The target was DNA polymerase subunit beta from Bacteria, possibly a single domain of it.

Target sequence: MKKTPPSKPRKVKEATIEYAVRKIKVNSAVVRERIPFDPKKIAAFCKRWKISEFSFFGSVLREDFRPDSDVDVLVSFEPNAGWSLFDLVSMQEELEVMFKRKVDLVEKEAIRNPYRRHAILAGREIIHAIN

Starting nanobody (VHH), numbered sequentially along the chain: QVQLQESGGGLVQAGGSLRLSCAVSGSTSGIRLRGWYRQAPGKQREFVASILGSGYIDYRDSVKGRFTISRDNAKNTVYLQMNSLKPEDTAVYYCNAWARGSGPSGIGKDYWGQGTQVTVSS

Backbone model:
Amino acid sequence: MKKTPPSKPRKVKEATIEYAVRKIKVNSAVVRERIPFDPKKIAAFCKRWKISEFSFFGSVLREDFRPDSDVDVLVSFEPNAGWSLFDLVSMQEELEVMFKRKVDLVEKEAIRNPYRRHAILAGREIIHAIN
Amino acid sequence: QVQLQESGGGLVQAGGSLRLSCAVSGSTSGIRLRGWYRQAPGKQREFVASILGSGYIDYRDSVKGRFTISRDNAKNTVYLQMNSLKPEDTAVYYCNAWARGSGPSGIGKDYWGQGTQVTVSS
Repeated sequence: MKKTPPSKPRKVKEATIEYAVRKIKVNSAVVRERIPFDPKKIAAFCKRWKISEFSFFGSVLREDFRPDSDVDVLVSFEPNAGWSLFDLVSMQEELEVMFKRKVDLVEKEAIRNPYRRHAILAGREIIHAIN
Repeated sequence: QVQLQESGGGLVQAGGSLRLSCAVSGSTSGIRLRGWYRQAPGKQREFVASILGSGYIDYRDSVKGRFTISRDNAKNTVYLQMNSLKPEDTAVYYCNAWARGSGPSGIGKDYWGQGTQVTVSS
């Protein structure tokens, strides 16, 4: 049974998001300059792996990003995708090749810490999504 | 360090076949991608084929259906079977491997072999 979000997060989240947006200056065009990628290849990757949402998060969206930084990627899967941990490793390897650097691949629905989950979702940049 | 050694090049008539091999040695645990590039005189090096650790394969459009990349993990070797060769396939063929970094830098590294000549006569 799904749990509903806590009743307080909307007010705190709105203030937090407003502050975070003021501090986070990066948009999708800047991300593409930092991490060269082809949107068509991302879309094909997502289709192959049944990914319903593909986002960047972490330092690639902040001013402290270095040219040699790791890249944090957040994914959600279509219902009943059924991927194993070995499949997640394979996805991460493909992305590392695509971005020519270390990638930390995180599954949205697997994030345990609710404060970490909230911060990541509030600050992410969605690159590819399906309904 | 990763070392790559190509073999199997040579002279063949148009329509013929060749099989290239690339033996991979050294510190291979970080390798995520293995593949082949080629370079004809006066031209830029161009992608030919690649295979990921997962088995996912990509080809240059002009070689699809004629070339097949494969690997033998037990021998740490990657192959390029080249069929229906054309004079425009003439080039030095380079084995390539890309490996993720293991140090503080997130940037990975490409490794290259010395190349093997493929010459397709008309």

All structures and binding outcomes were computed predictions, and none was measured.

Round 1 combined R32K, Y56Q, S105D and G106H. Binder Arg32 (CDR1) had lain against target Glu93 and formed a salt bridge with Glu96, and Tyr56 (CDR2) had met target Arg48. In CDR3, Ser105 had touched target Asp68, while Gly106 had made backbone-to-backbone hydrogen bonds with Asp68 and Lys102. These edits made predicted binding much weaker than that of the starting design, which remained the incumbent. The variant could not be placed reliably. Repulsion between Asp105 and target Asp68 was one possible cause.

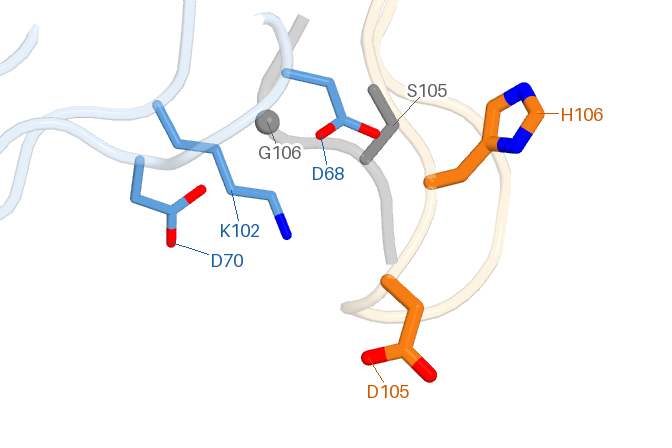
S105D and G106H near target Asp68, Asp70 and Lys102, laid onto the earlier pose, with old side chains gray, new ones orange and target residues blue. Only one of the repeated predictions is pictured each time, with dashes for its possible hydrogen bonds; only those that persist from model to model count as bonds in the text.

Round 2 paired S54D with G108A. Binder Ser54 (CDR2) had rested on target Ser90, and Gly108 (CDR3) had hydrogen-bonded to Lys100, backbone to backbone. Against the incumbent, the variant lost heavily on predicted affinity. No dependable pose emerged. Aspartate may have been unwelcome beside an acidic target helix, or alanine may have hindered a backbone conformation that glycine allowed.

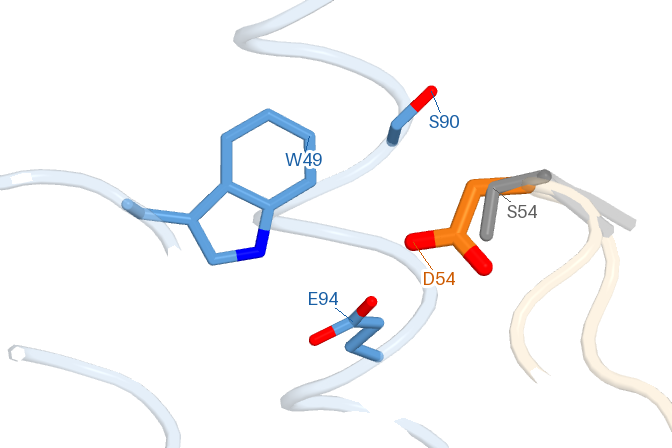
S54D near target Trp49, Ser90 and Glu94, laid onto the earlier pose.

Round 3 introduced R100H and S105R. Binder Arg100 (CDR3) had formed a salt bridge with target Glu96, despite lying against the like-charged Lys102, and Ser105 had touched Asp68. Predicted affinity decreased relative to the incumbent. The binder adopted a different pose, with His100 against target Asp104 and Arg105 grazing Arg116. Histidine, shorter and mostly neutral, was probably a poor substitute in the salt bridge.

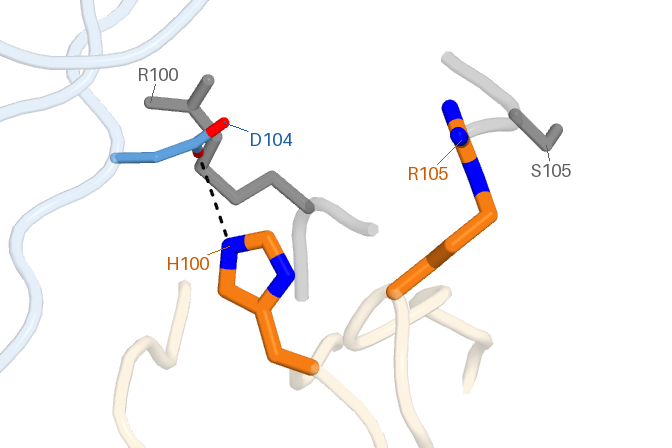
R100H and S105R with target Asp104, the old binder laid onto the new pose.

Round 4 combined R32K, S54V and G108A. Binder Arg32 had engaged target Glu93 and Glu96, Ser54 had met Ser90, and Gly108 had bonded to the Lys100 backbone. With these edits in place, modelled affinity was far lower, and the complex was too uncertain to interpret. Lysine preserved charge but lacked arginine's broad hydrogen-bonding group, and valine removed a hydroxyl. G108A, shared with round 2, was also a suspect.

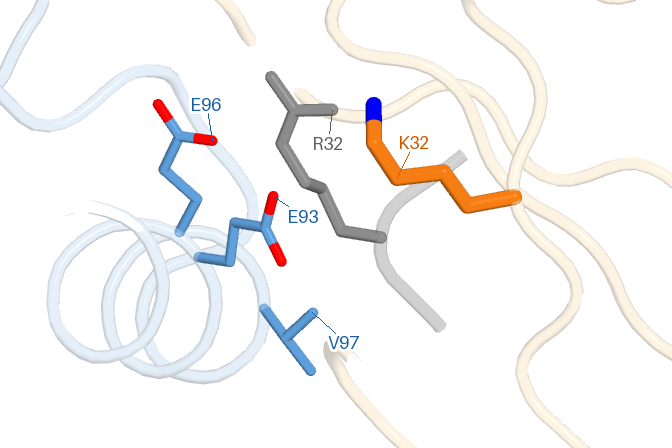
R32K near target Glu93, Glu96 and Val97, laid onto the earlier pose.

Round 5 paired W98L with G103Y, both in CDR3. Binder Trp98 had spanned target Glu96, Val97, Lys100 and Arg101, where a helix gave way to a loop, and the Gly103 backbone had hydrogen-bonded to Lys102. The pair made computed binding much weaker. No trustworthy arrangement was found. Leucine probably could not cover the same surface as the indole ring, and tyrosine may have crowded the binder loop.

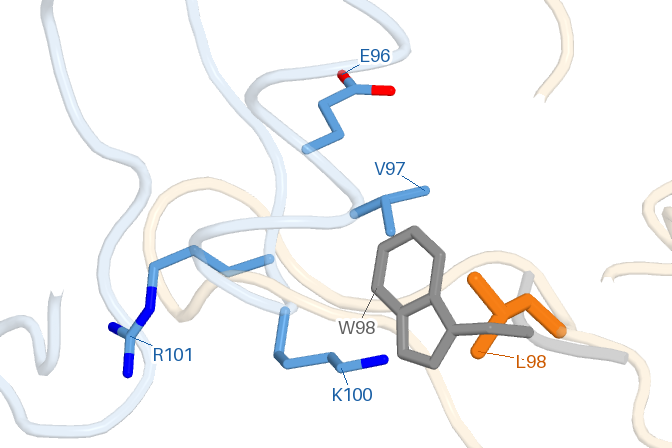
W98L near target Glu96, Val97, Lys100 and Arg101, laid onto the earlier pose.

Round 6 introduced S102R and G103A in CDR3. Binder Ser102 had only brushed target Lys102, to which the Gly103 backbone had hydrogen-bonded. The variant lost to the incumbent on predicted affinity by a wide margin, and its position on the target was unresolved. Arginine may have been repelled by that lysine, or position 103 may have needed glycine's flexibility, which would also fit round 5.

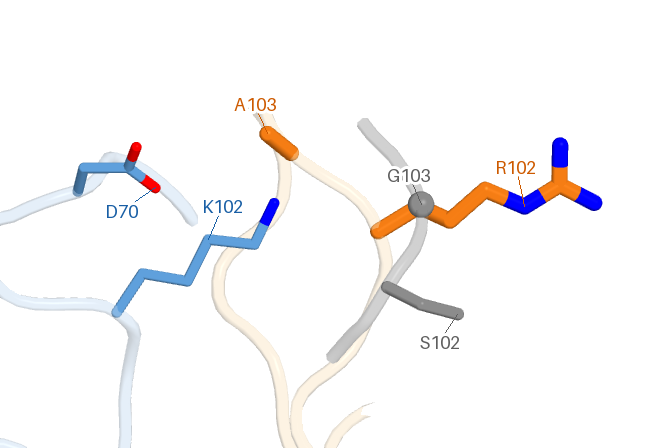
S102R and G103A near target Asp70 and Lys102, laid onto the earlier pose.

Round 7 combined W98L, G101Y, S105N and G106E. Binder Trp98 had covered the end of the target helix, Gly101 had grazed Lys102, Ser105 had touched Asp68, and Gly106 had bonded to the Asp68 and Lys102 backbones. Computed affinity decreased sharply relative to the incumbent. No reliable complex was obtained. Besides losing the indole again, the variant brought a glutamate toward target Asp68 and Asp70, a plausible source of repulsion.

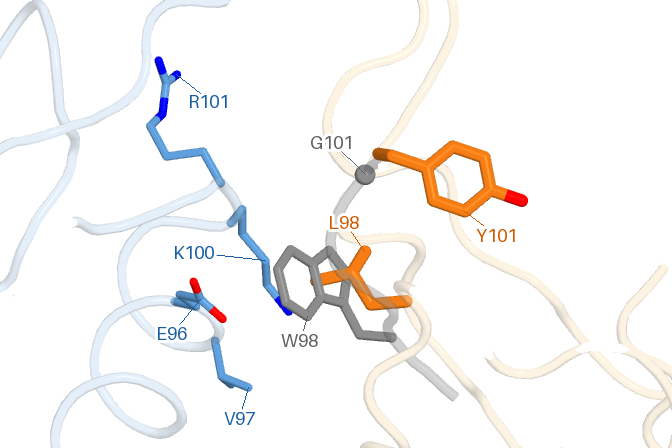
W98L and G101Y near target Glu96, Val97, Lys100 and Arg101, laid onto the earlier pose.

Round 8 paired L52F with G106S. Binder Leu52 (CDR2) had sat against target Glu94 and Val97, and Gly106 had held Asp68 and Lys102 through backbone hydrogen bonds. With both edits present, predicted affinity was higher, and the variant became the incumbent. Phe52 met the same helix residues, perhaps covering them more fully. Ser106 kept the backbone bonds, added contact with Ser69, Asp70 and Lys102, and hydrogen-bonded to the Asp70 backbone. A small hydroxyl side chain appeared to suit this space between two target loops, although neither edit was tested alone.

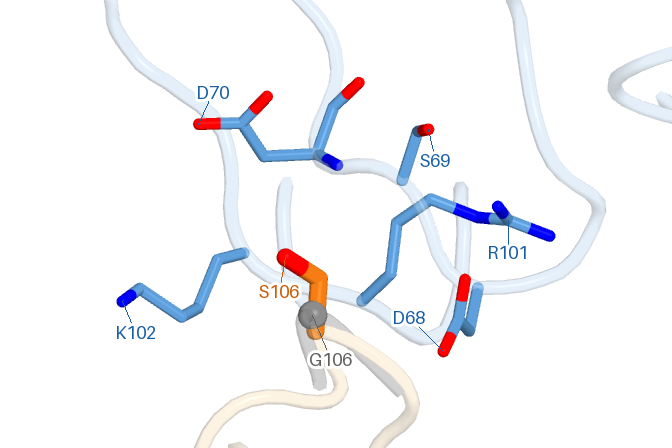
G106S with target Asp68, Ser69, Asp70, Arg101 and Lys102.

Round 9 combined W98K, S105H, S106L and I107D. Binder Trp98 had covered the helix end, residue 105 had touched target Asp68, Ser106 had linked the two target loops, and Ile107 (CDR3) had lain against Asp68 and Arg101. The edits made predicted binding much weaker. The model gave no credible placement. Lys98 would have faced target Lys100 and Arg101, Asp107 would have neighboured Asp68, and Leu106 lacked the serine hydroxyl, so several causes were plausible.

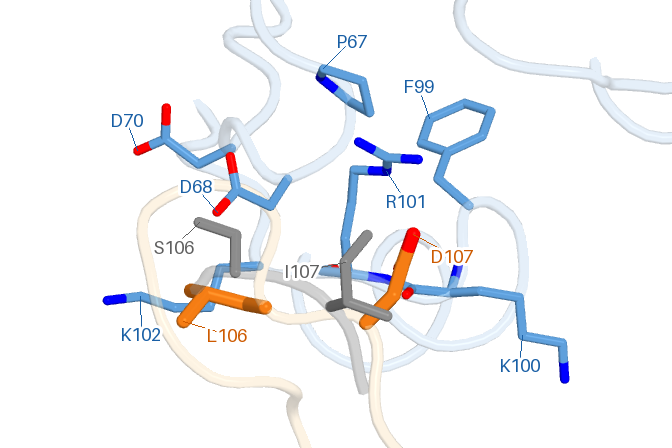
S106L and I107D near target Pro67, Asp68, Asp70, Lys100, Arg101 and Lys102, laid onto the earlier pose.

Round 10 paired R32K with S106K. Binder Arg32 had engaged the target's helical glutamates, and Ser106 had bonded to the backbones of Asp68, Asp70 and Lys102. Against the incumbent, the variant lost substantially on modelled affinity. Its pose was uncertain. A long cation at 106 may have fitted badly beside target Lys102, although R32K had also accompanied two earlier large losses.

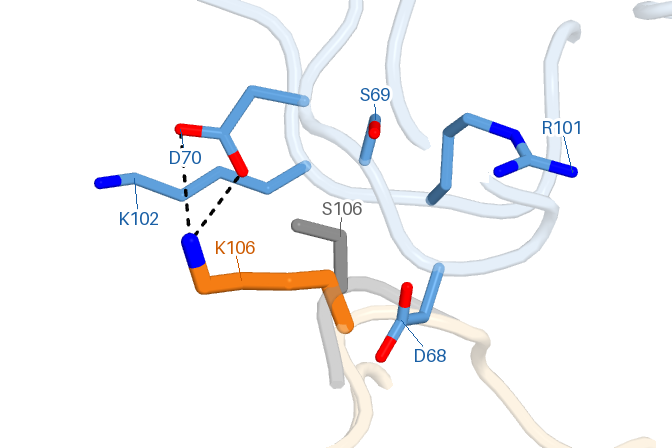
S106K with target Asp68, Ser69, Asp70, Arg101 and Lys102.

Round 11 introduced F52Y and G108S. Binder Phe52 had rested on target Glu94 and Val97, and Gly108 had bonded to the Lys100 backbone. Predicted affinity fell far below that of the incumbent, and no pose could be trusted. As with alanine earlier, a side chain at 108 may have disturbed the backbone pairing, though the added hydroxyl at 52 could also have contributed.

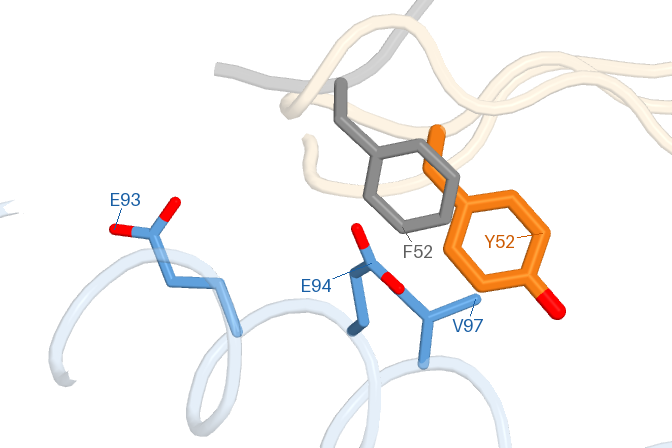
F52Y with target Glu93, Glu94 and Val97.

Round 12 combined L33F, F52Y and Y56K. Binder Leu33 (CDR1) had touched target Val97, Phe52 had met Glu94 and Val97, and Tyr56 had lain against Arg48. Once these edits were made, computed affinity was much lower. In a different pose, Phe33 met target Phe86, Tyr52 only skimmed Glu93, and Lys56 found no lasting partner. Two enlarged side chains may have crowded Val97, and lysine was probably a poor neighbour for Arg48.

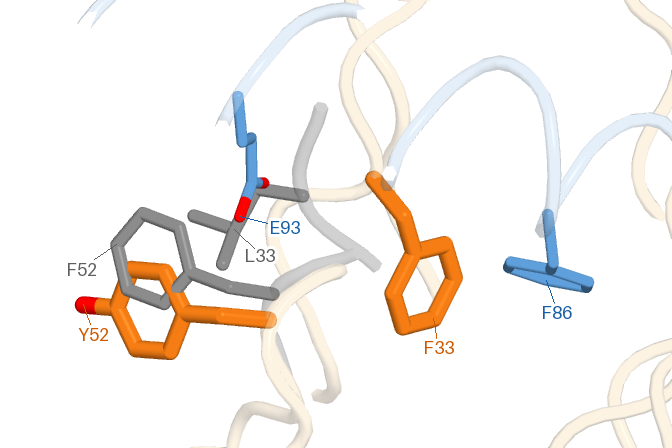
F52Y and L33F with target Phe86 and Glu93, the old binder laid onto the new pose.

Round 13 combined R34K, G53R and S102T. Binder Arg34 (CDR1) and Ser102 had lacked persistent target contacts in the incumbent, and Gly53 (CDR2) had grazed target Glu93. The edits made predicted binding stronger, and all three were carried forward. Arg53 formed a salt bridge with Glu93, and Tyr56 gained a hydrogen bond to Arg48, while Lys34 and Thr102 made no stable contact. Added positive charge facing the acidic helix was the likeliest explanation, though it was not isolated.

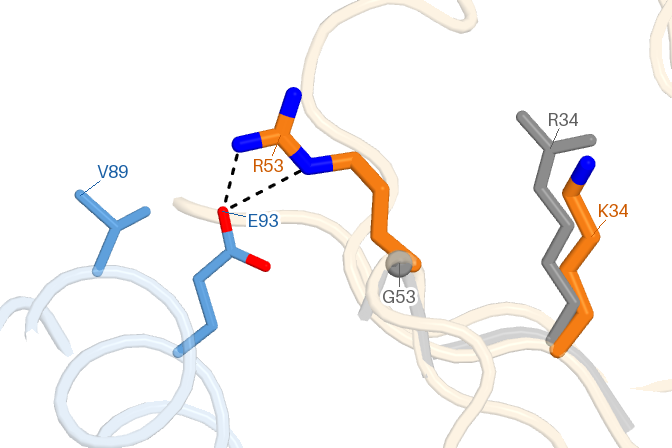
G53R and R34K with target Val89 and Glu93.

Round 14 introduced G101I, S106F and I107Q. Binder Gly101 had brushed target Lys102, Ser106 had bonded to both target loops, and Ile107 had met Asp68 and Arg101. The variant lost heavily to the incumbent on predicted affinity. The pose shifted: Phe106 lay against Glu96, Lys100, Arg101 and Lys102 without the former backbone bonds, and Ile101 and Gln107 had no steady partners. The binder gained contacts, including a salt bridge from Asp58 to target Lys41, but Arg100 lost its bridge to Glu96 and Tyr56 its bond to Arg48. The phenyl ring was probably too large for the serine site.

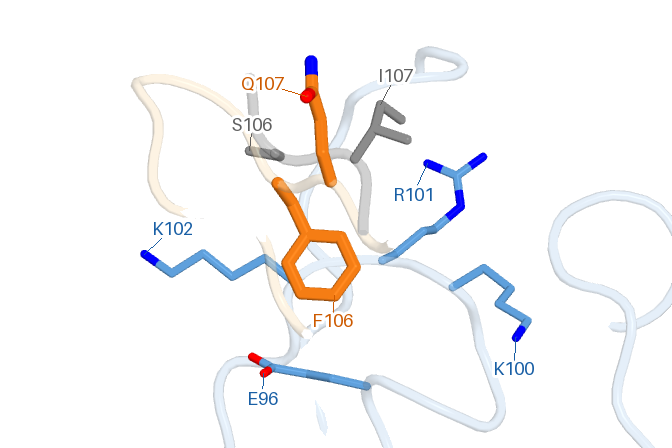
S106F and I107Q with target Glu96, Lys100, Arg101 and Lys102, the old binder laid onto the new pose.

Round 15 combined R32P, F52I, G101T and S106H. Binder Arg32 had by then formed its salt bridge with target Glu93, Phe52 had met Glu94 and Val97, Gly101 had grazed Lys102, and Ser106 had linked the loops. Modelled affinity decreased greatly relative to the incumbent. Pro32 touched Glu93 and Val97 without a salt bridge, Ile52 kept the same partners, and Thr101 had none. His106 retained the backbone pairing but lacked the bond to Asp70. Hydrogen bonds from Tyr56 and Gly103 also disappeared. These losses apparently outweighed new salt bridges from binder Asp58 and Asp110 to target Lys41 and Lys100, respectively.

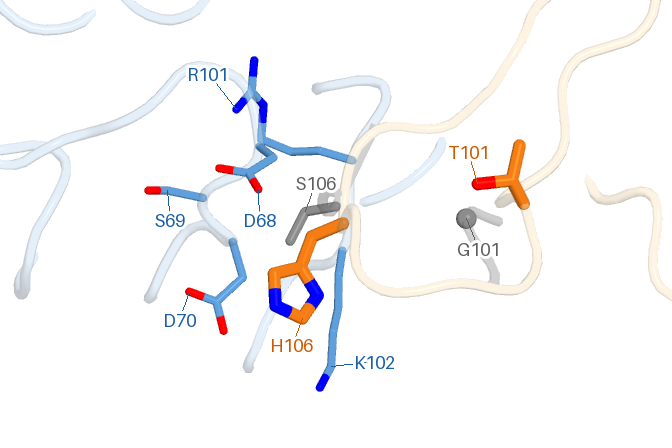
S106H and G101T with target Asp68, Ser69, Asp70, Arg101 and Lys102.

Round 16 introduced R53Q, S105N and S106Y. Binder Arg53 had paired with target Glu93, Ser105 had touched Asp68, and Ser106 had bonded to both loops. With these edits in the sequence, predicted affinity was far lower. The binder could not be positioned with confidence. Glutamine removed the charge facing Glu93, and tyrosine probably overfilled the site at 106.

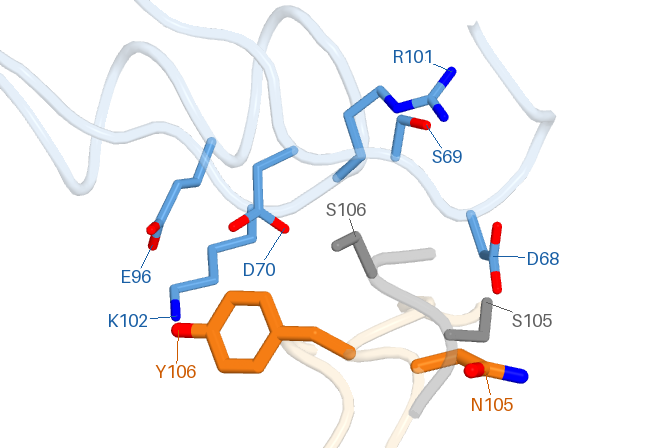
S106Y and S105N with target Asp68, Ser69, Asp70, Glu96, Arg101 and Lys102.

Round 17 combined F52L, S105N, S106A and I107E. Binder Phe52 had covered target Glu94 and Val97, Ser105 had touched Asp68, Ser106 had linked the loops, and Ile107 had met Asp68 and Arg101. The edits made computed binding much weaker. Leu52 and Asn105 kept the same partners, and Ala106 kept the backbone pairing but not the Asp70 bond. Glu107 touched Pro67 and formed a salt bridge with Arg101, and binder Asp110 paired with target Lys100, while Tyr56 lost its hydrogen bond. The contacts did not readily explain so large a loss; the missing hydroxyl, the smaller residue at 52 or added acidity near Asp68 may have mattered.

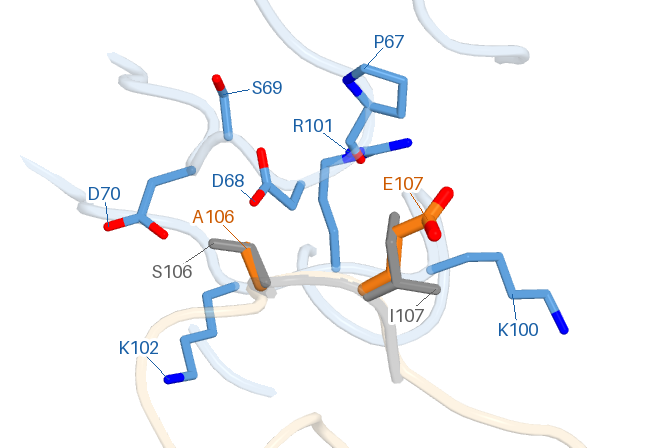
S106A and I107E with target Pro67, Asp68, Ser69, Asp70, Lys100, Arg101 and Lys102.

Round 18 combined L33A, S54T, S105N and I107R. Binder Leu33 had touched target Val97, Ser54 had only skimmed Ser90, Ser105 had met Asp68, and Ile107 had lain against Asp68 and Arg101. Against the incumbent, the variant won on predicted affinity, and all four edits were kept. Ala33 and Asn105 retained their partners. Thr54 rested on Ser90 and Glu94, hydrogen-bonding to the latter. Arg107 lay along Pro67, Asp68 and Arg101 and bonded to the Pro67 backbone, despite the like charge of Arg101. Phe52 reached Met98, and the Asp58 and Asp110 salt bridges appeared, although Tyr56 lost its hydrogen bond. Since those bridges had also arisen in losing variants, the new bonds from Thr54 and Arg107 seemed the likelier contributors.

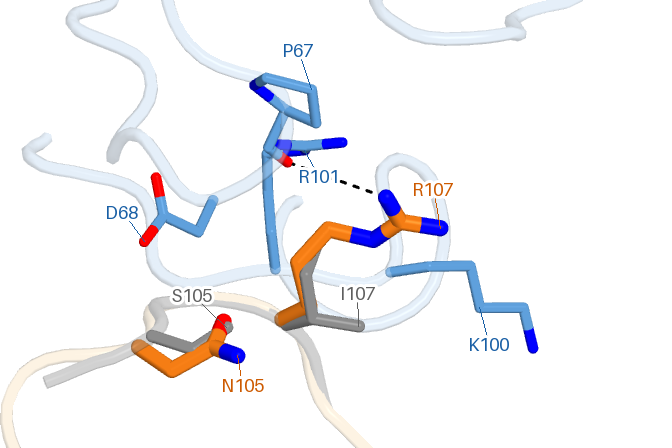
I107R and S105N with target Pro67, Asp68, Lys100 and Arg101.

The round 18 variant was the best overall, with a confidently modelled interface and far stronger predicted binding than the starting design. It carried L33A, R34K, L52F, G53R, S54T, S102T, S105N, S106S's predecessor edit G106S, and I107R.

Final sequence: QVQLQESGGGLVQAGGSLRLSCAVSGSTSGIRAKGWYRQAPGKQREFVASIFRTGYIDYRDSVKGRFTISRDNAKNTVYLQMNSLKPEDTAVYYCNAWARGTGPNSRGKDYWGQGTQVTVSS

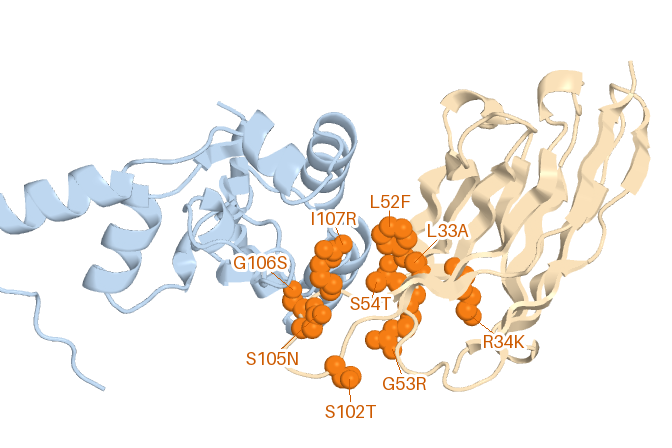
The whole final complex, with the target pale blue, the binder pale orange and side chains differing from the start as orange spheres.

The predictions favored a binder that gripped both the acidic target helix and the nearby loops, although no edit was tested singly. On the helix, they favored binder Arg32 and Arg53 against Glu93, Arg100 against Glu96, a small hydroxyl at 54 for Glu94, and Phe52, Trp98 and a modest nonpolar residue at 33 around Val97. Binder Tyr56 and Asp58 met target Arg48 and Lys41 on another helix. At the loops, the predictions favored backbone hydrogen bonds from binder Gly103, Ser106 and Gly108, with serine also reaching the Asp70 backbone, a small neutral polar residue at 105, arginine at 107, and Asp110 beside target Lys100. They disfavored variants that gave up the glycines at 101, 103 or 108, put bulk at 106, added acids at 54 or 105 to 107, put tyrosine at 52, or replaced Trp98 or the salt-bridging arginines.